Client: A glutamate on one helix of oxalate-CoA ligase, from Pentapetalae, stands out at this site, with an arginine of my nanobody paired against it. Both chains are numbered sequentially, with no antibody scheme.

Target: MPNSPNKLRPPSEKISPIEVDAVLLSHPDIAQAVAFGIPDDKYGEEINCAVIPREGSNLDEAEVARFCKKNLAAFKVPKKVFITDSLPKTATGKIQRRIVSEHFLAQISTAKVPKFGA

Starting nanobody: QVQLVETGGGSVQAGDSLTLSCAASERISDFSILGWYRQVPGKEREPVAALIVRTGETNYADSVEGRFTISRDNAKNTMYLRMSSLKPEDTAVYYCAATEIDEDGFYRVYWGQGTQVTVSS

Predicted complex (target, then binder):
């Protein structure tokens, strides 16, 4: 069922978001991480990530990207890294990829993004 | 598949209001994000407004904030863009869009055919 509504990726190569999360979370300065999609162009799907650094770390997007390039095949490396202090959650407090993707896909201006979890 | 059809475009004067409608062939409550985009010839399509179906949260481009309002009517399977205080720089082809997001966070965007809005000074 490669083109079902709940499976939106083409039937060729698939990226496991769980694999990308696991690599990100192996970094000593990453407290939380979620791989997800964002809008980038009209033809493609991209995988990106949101990362919450551990308290007191100097983690930036460049360091996360370098770490992913060392530890993932090239097509699995997130295209963009978002450093954030919180992630959107369900009403029950769960972090879900769909809700994280929803949040970042709906952004039109970064200056107006409300804080997550508030 | 999913079909989106815009109506309500036209020619107006600066300062006028206009409401665009977008009727969907599927339940709009089944999508994750409803949105409006616009395109000026020779430029890339740009986002104008977005509405998160799950929460009702809306987001707008800075250039239209306070003037444009995205909304929906689930019973009519229709989303809307109410445009007020229109300016000549709002002249563009307007596209509605509906986005599905799967459990892994991957997405697909369905597009309407576009409707022209022309604002004369």
């Amino acid at each position: 069922m490669p083109n079902s509504p709940n499976k939106l990726r083409p039937p060729s190569e698939k990226i496991s978001p769980i694999e990308v999360d696991a690599v990100l979370l192996s970094h000593p300065d990453i407290a939380q991480a979620v791989a997800f999609g964002i809008p980038d162009d009209k033809y493609g799907e991209e995988i990106n990530c949101a990362v919450i650094p551990r308290e007191g770390s100097n983690l930036d997007e460049a360091e996360v990207a370098r770490f992913c390039k060392k530890n993932l095949a090239a097509f699995k490396v997130p295209k963009k890294v978002f450093i954030t202090d919180s992630l959107p959650k369900t009403a029950t407090g769960k972090i879900q990829r769909r809700i994280v993707s929803e949040h970042f896909l709906a952004q039109i201006s970064t200056a107006k993004v409300p804080k997550f979890g508030a | 598949q999913v079909q989106l059809v815009e109506t309500g475009g036209g020619s107006v004067q600066a300062g006028d209001s206009l409401t665009l409608s977008c009727a969907a062939s599927e339940r709009i409550s089944d999508f994750s994000i409803l949105g409006w985009y616009r395109q000026v010839p020779g430029k890339e399509r740009e986002p104008v407004a977005a509405l998160i179906v799950r929460t009702g949260e809306t987001n707008y481009a800075d250039s239209v904030e306070g003037r444009f309002t995205i909304s929906r009517d689930n019973a009519k399977n229709t989303m809307y863009l109410r445009m007020s205080s229109l300016k000549p720089e709002d002249t563009a082809v307007y596209y509605c869009a509906a986005t599905e997001i799967d459990e892994d966070g991957f997405y697909r965007v369905y597009w309407g055919q576009g409707t022209q809005v022309t604002v004369s000074s």

Consultant: That is target E102, facing binder R54. CDR1 and CDR2 cover its helix, while CDR3 reaches toward the strands carrying target P39 and E45. All structures and outcomes here are computed, with no affinity measurements behind them.

Client: Would I101H in CDR3 count as affinity-maturing?

Consultant: No, predicted affinity stays flat. Histidine gains a hydrogen bond to target S101 but gives up isoleucine's packing on target L105 and backbone bond to R98, plausibly an even trade. The starting design remains the reference, our best so far.

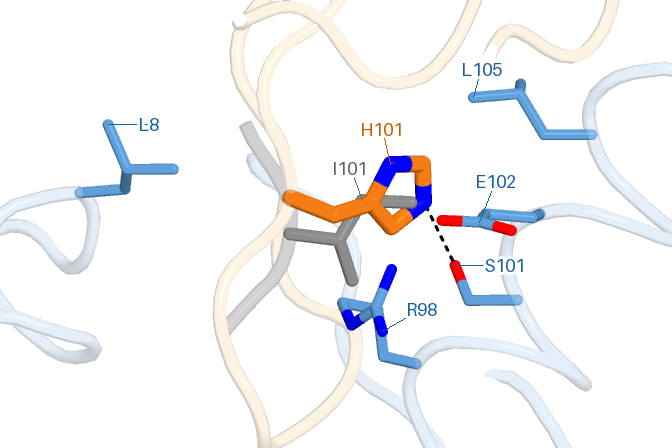
I101H beside target R98, S101 and L105, with the old side chain gray, the new one orange and target residues blue. Here and below, any dashes link polar atoms that lie close in one sampled model; some don't hold up in repeat predictions, and the text doesn't count them.

Client: How does S32R/A50W/R54K/D102L alter recognition?

Consultant: Predicted recognition worsens sharply, and no reliable pose emerges. Tryptophan may crowd the spot where binder A50 meets target I108, and lysine may pair differently with target E102, but these effects can't be separated.

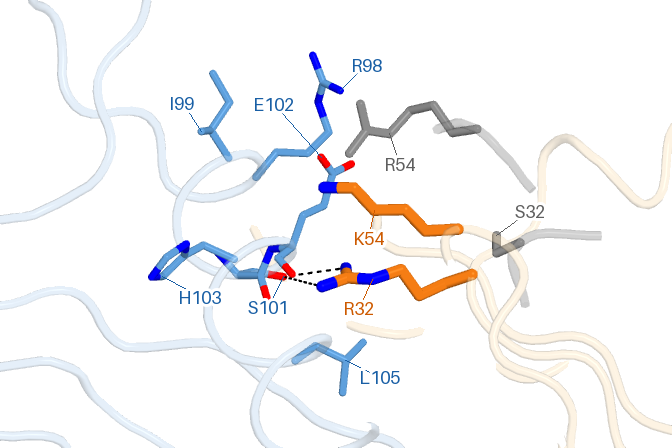
S32R and R54K near target R98, I99 and E102.

Client: What's the binding outcome of S32H/I33K/I52Y/F106N?

Consultant: A large predicted reduction, with the binder's placement uncertain. Binder I33 and I52 both rest on target E102 and A106, so added charge and bulk there are suspects, though neither is isolated.

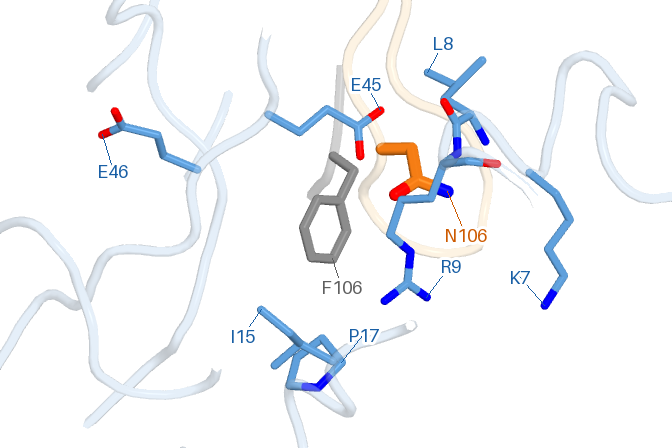
F106N, laid onto the reference pose, near target R9 and E45.

Client: Would Y107M in CDR3 mature affinity?

Consultant: No, computed affinity holds level. Methionine keeps tyrosine's contact with target L105 but loses target I38 and P39 as the pose shifts. The aromatic ring seems dispensable.

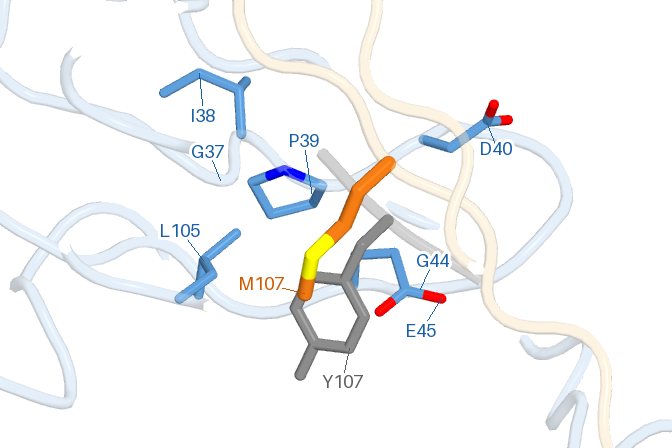
Y107M beside target I38, P39 and L105.

Client: How does S32D/I33N/A50G/I101V change recognition?

Consultant: It worsens greatly in the prediction, leaving no dependable pose. Binder positions 33, 50 and 101 all lose nonpolar surface, which may collectively undermine the packing around the target helix.

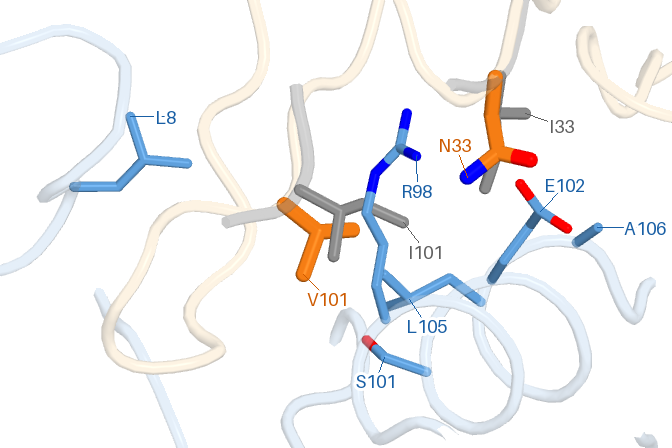
I101V and I33N, laid onto the reference pose, near target E102, L105 and A106.

Client: What comes of S32A in CDR1?

Consultant: No meaningful predicted shift. Serine only grazes target R98 and E102, and alanine grazes the latter. The pose moves and contacts are traded elsewhere, but the hydroxyl apparently contributes little.

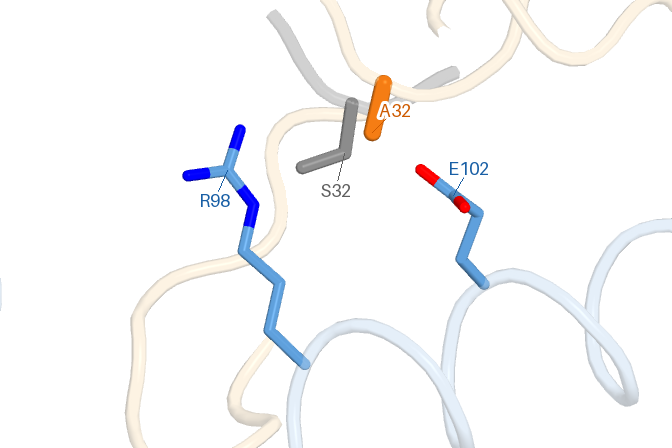
S32A near target R98 and E102.

Client: Is N59M in CDR2 an affinity-maturing substitution?

Consultant: No, it erodes predicted affinity. Asparagine hydrogen-bonds to the backbone of target A106, whereas methionine merely lies against target A106 and Q107. That backbone probably needs a polar partner.

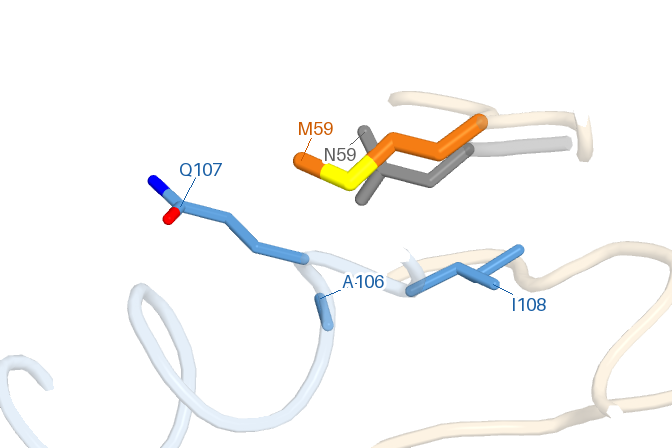
N59M beside target A106 and Q107.

Client: How does I33V/A50D/R54Q/E103I affect recognition?

Consultant: Modelled recognition falls steeply, without a trustworthy pose. The substitutions remove the charge that pairs with target E102 and put an acid by hydrophobic target I108. Either could matter.

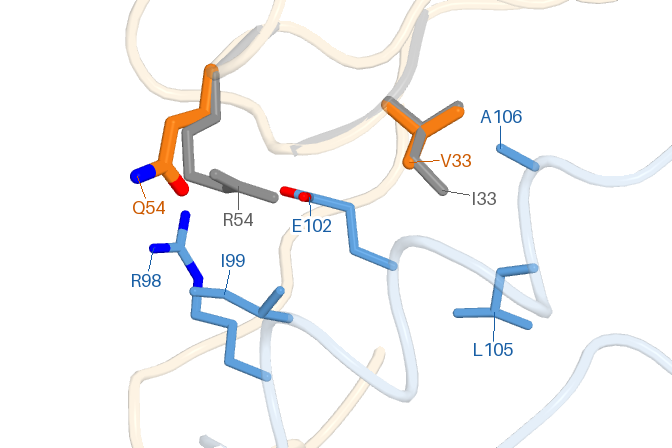
I33V and R54Q, laid onto the reference pose, near target I99, E102 and L105.

Client: What's the outcome of I33K alone, in CDR1?

Consultant: A predicted reduction, and the pose is uncertain. Isoleucine packs against target E102, L105 and A106. Despite the nearby glutamate, lysine's charge presumably suits this largely nonpolar patch poorly.

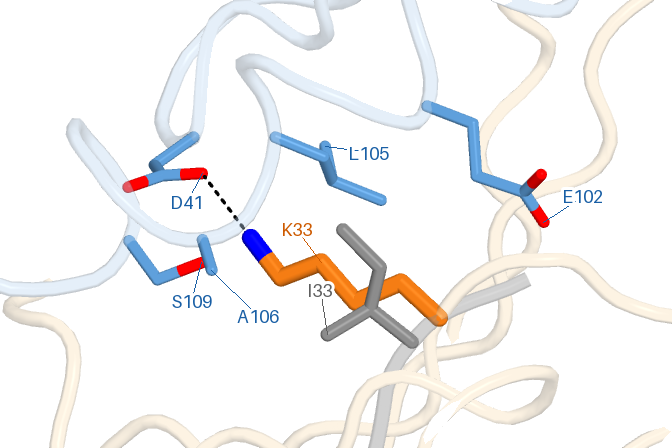
I33K near target E102, L105 and A106.

Client: Would S32H/I33L/I101Y/Y107K mature affinity?

Consultant: No, predicted affinity erodes badly, and no convincing pose forms. Binder I33, I101 and Y107 all touch target L105, so reshaping them together may spoil that fit. The reference is still the starting design.

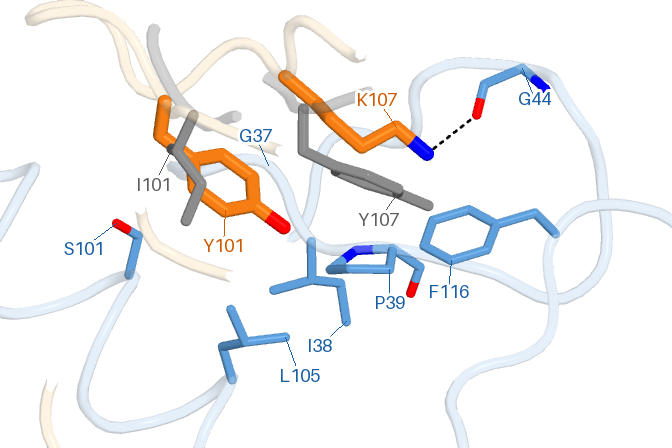
Y107K and I101Y near target P39, S101 and L105.

Client: How does T99H/D104Y/F106H/Y107S, all in CDR3, alter recognition?

Consultant: Predicted recognition improves, and this becomes the reference. In a shifted pose, binder H106 hydrogen-bonds to target E45 and the backbone of I15, where phenylalanine only packed. Binder S107 bonds to the target G37 backbone and, through its own backbone, to target E45. Binder Y104 exchanges aspartate's salt bridge with target R9 for packing on target I18, while binder H99 makes only light contact. The new polar bonds may explain the gain, but credit belongs to the set.

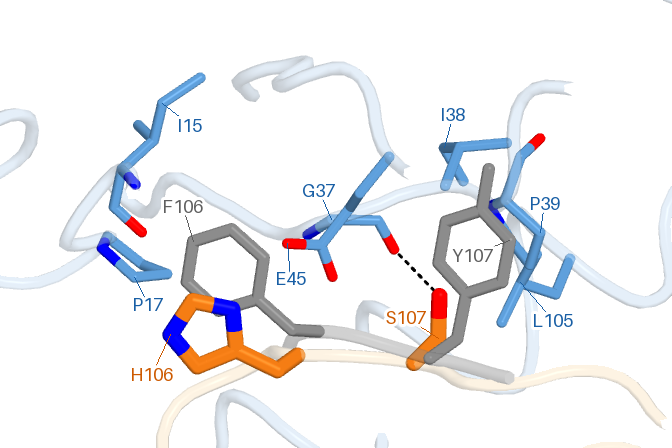
Y107S and F106H near target I15, G37, P39 and E45.

Client: What's the binding outcome of A50L in CDR2?

Consultant: No real predicted shift, so it isn't kept. Alanine now touches target A106, and leucine also reaches target I108. There is apparently room here, with little reward for filling it.

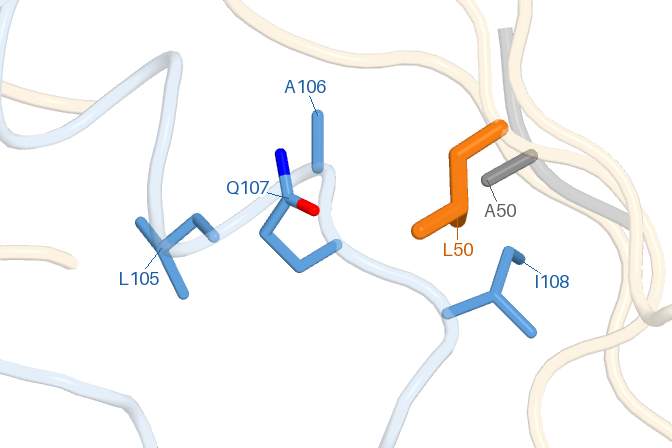
A50L beside target A106 and I108.

Client: Would Y104H in CDR3 be affinity-maturing?

Consultant: No, expected affinity stays flat and tyrosine remains. Histidine loses the packing on target I18 and just brushes target P17 and R97, suggesting that this packing carries little weight.

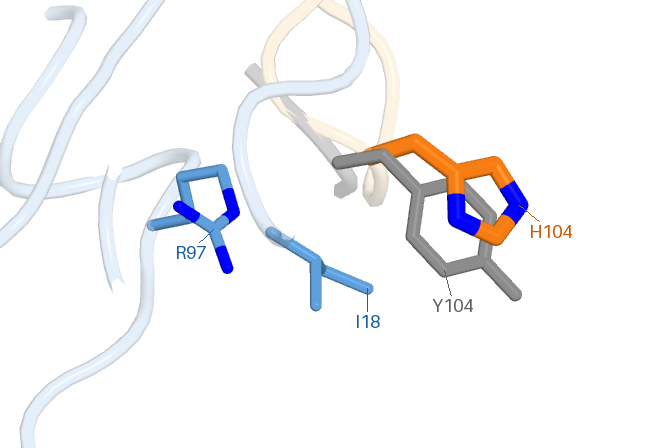
Y104H near target I18 and R97.

Client: How does R54Q alone, in CDR2, alter recognition?

Consultant: Computed recognition worsens. Arginine packs on target I99 and forms a salt bridge with E102, while shorter, neutral glutamine hardly reaches either. Binder N59 also loses its backbone partner, so the cost may spread beyond the charge pair.

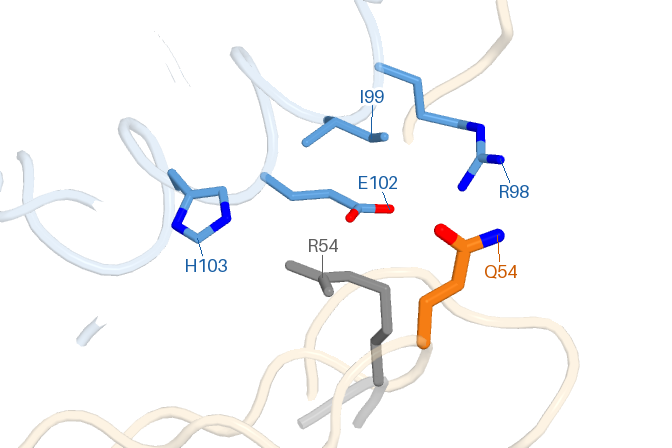
R54Q near target I99 and E102.

Client: What results from S32N in CDR1?

Consultant: A predicted improvement, giving a new reference. Asparagine hydrogen-bonds to target E102, which serine scarcely touches. Its amide likely supplies both reach and a donor, consistent with alanine changing little.

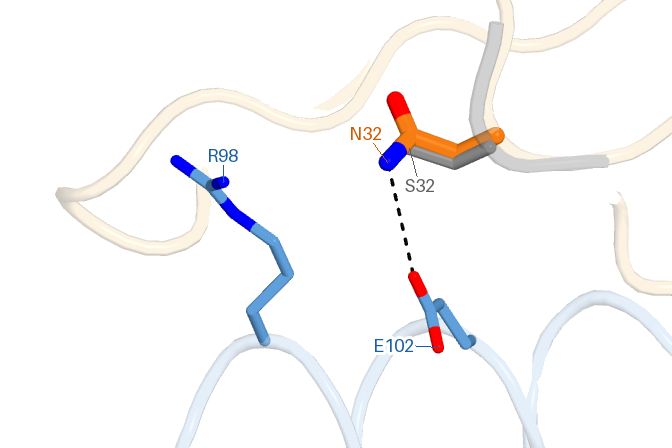
S32N beside target R98 and E102.

Client: Would R54I/E57D/H99G/I101T mature affinity?

Consultant: No, predicted affinity drops heavily, with no credible pose. Losing binder R54 fits the previous glutamine result, but shortening binder E57, which hydrogen-bonds to target H103, or making position 101 polar could contribute too.

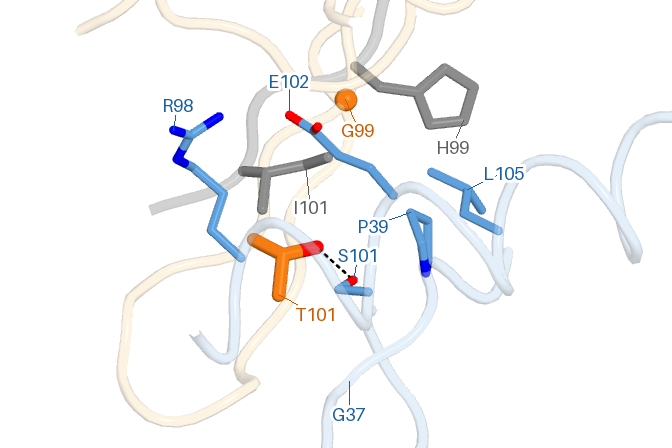
I101T and H99G near target P39, S101 and L105.

Client: How does N32Q/D102L/Y104M/S107P change recognition?

Consultant: Modelled recognition worsens. Glutamine packs on target E102 without asparagine's hydrogen bond. Proline, lacking both a hydroxyl and a backbone NH, loses serine's bonds to target G37 and E45, and binder G105 loses its backbone pairing with target G37. The added packing seems not to compensate, though no substitution can be singled out.

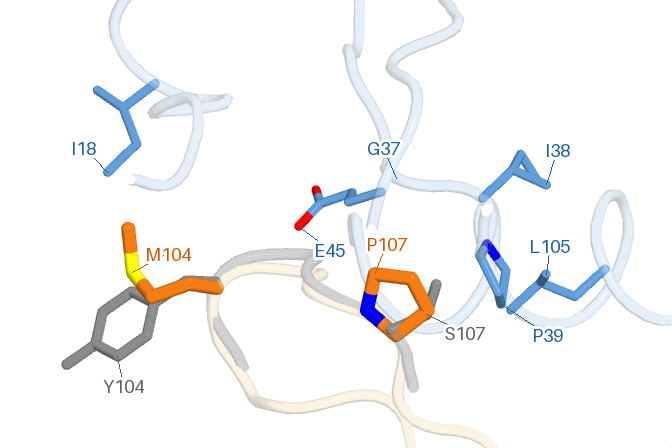
S107P and Y104M near target I18, G37 and E45.

Client: What's the binding outcome of I33V alone?

Consultant: A predicted improvement, so it joins the reference. Valine keeps target E102 and A106 and recovers L105, which isoleucine no longer packs against in the reference. A smaller nonpolar group may seat better. Its earlier appearance in a poorly scoring combination says little about it alone.

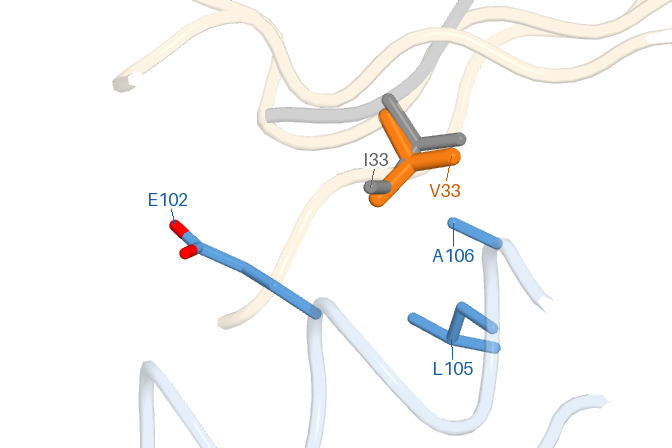
I33V beside target E102, L105 and A106.

Client: Which design is best overall?

Consultant: The one carrying S32N/I33V/T99H/D104Y/F106H/Y107S, predicted to bind far better than the start, with a confidently modelled interface.

Final nanobody: QVQLVETGGGSVQAGDSLTLSCAASERISDFNVLGWYRQVPGKEREPVAALIVRTGETNYADSVEGRFTISRDNAKNTMYLRMSSLKPEDTAVYYCAAHEIDEYGHSRVYWGQGTQVTVSS

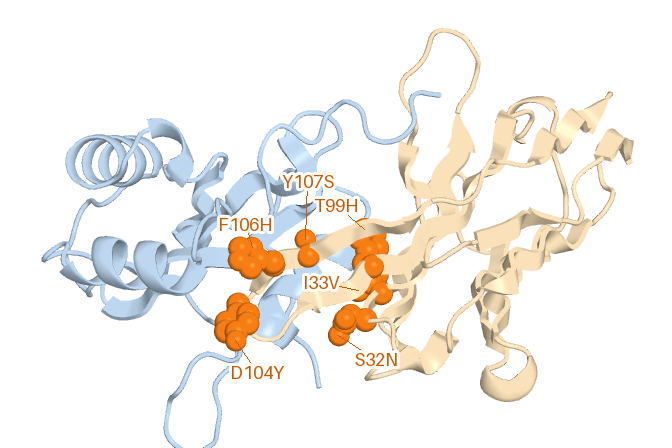
The final complex, with the target pale blue, the binder pale orange and side chains that differ from the start as orange spheres.

Client: What does this target want from a binder?

Consultant: On the helix, the predictions favor arginine at binder position 54 for target E102, and asparagine at 59 for the target A106 backbone. They also favor asparagine at 32, although its hydrogen bond is not a steady feature of the final model. Around target L105 and A106, they favor compact nonpolar packing: valine at binder position 33, alongside the retained I52 and I101.

Toward the strands, they favor binder H106 and S107, supported only as part of a set, bonding to target E45 and the I15 and G37 backbones. Binder positions 50 and 104 tolerate the single substitutions tried.

They argue against lysine at 33, removing the charge at 54, swapping backbone-directed hydrogen bonds for plain packing, and replacing several helix-facing residues at once.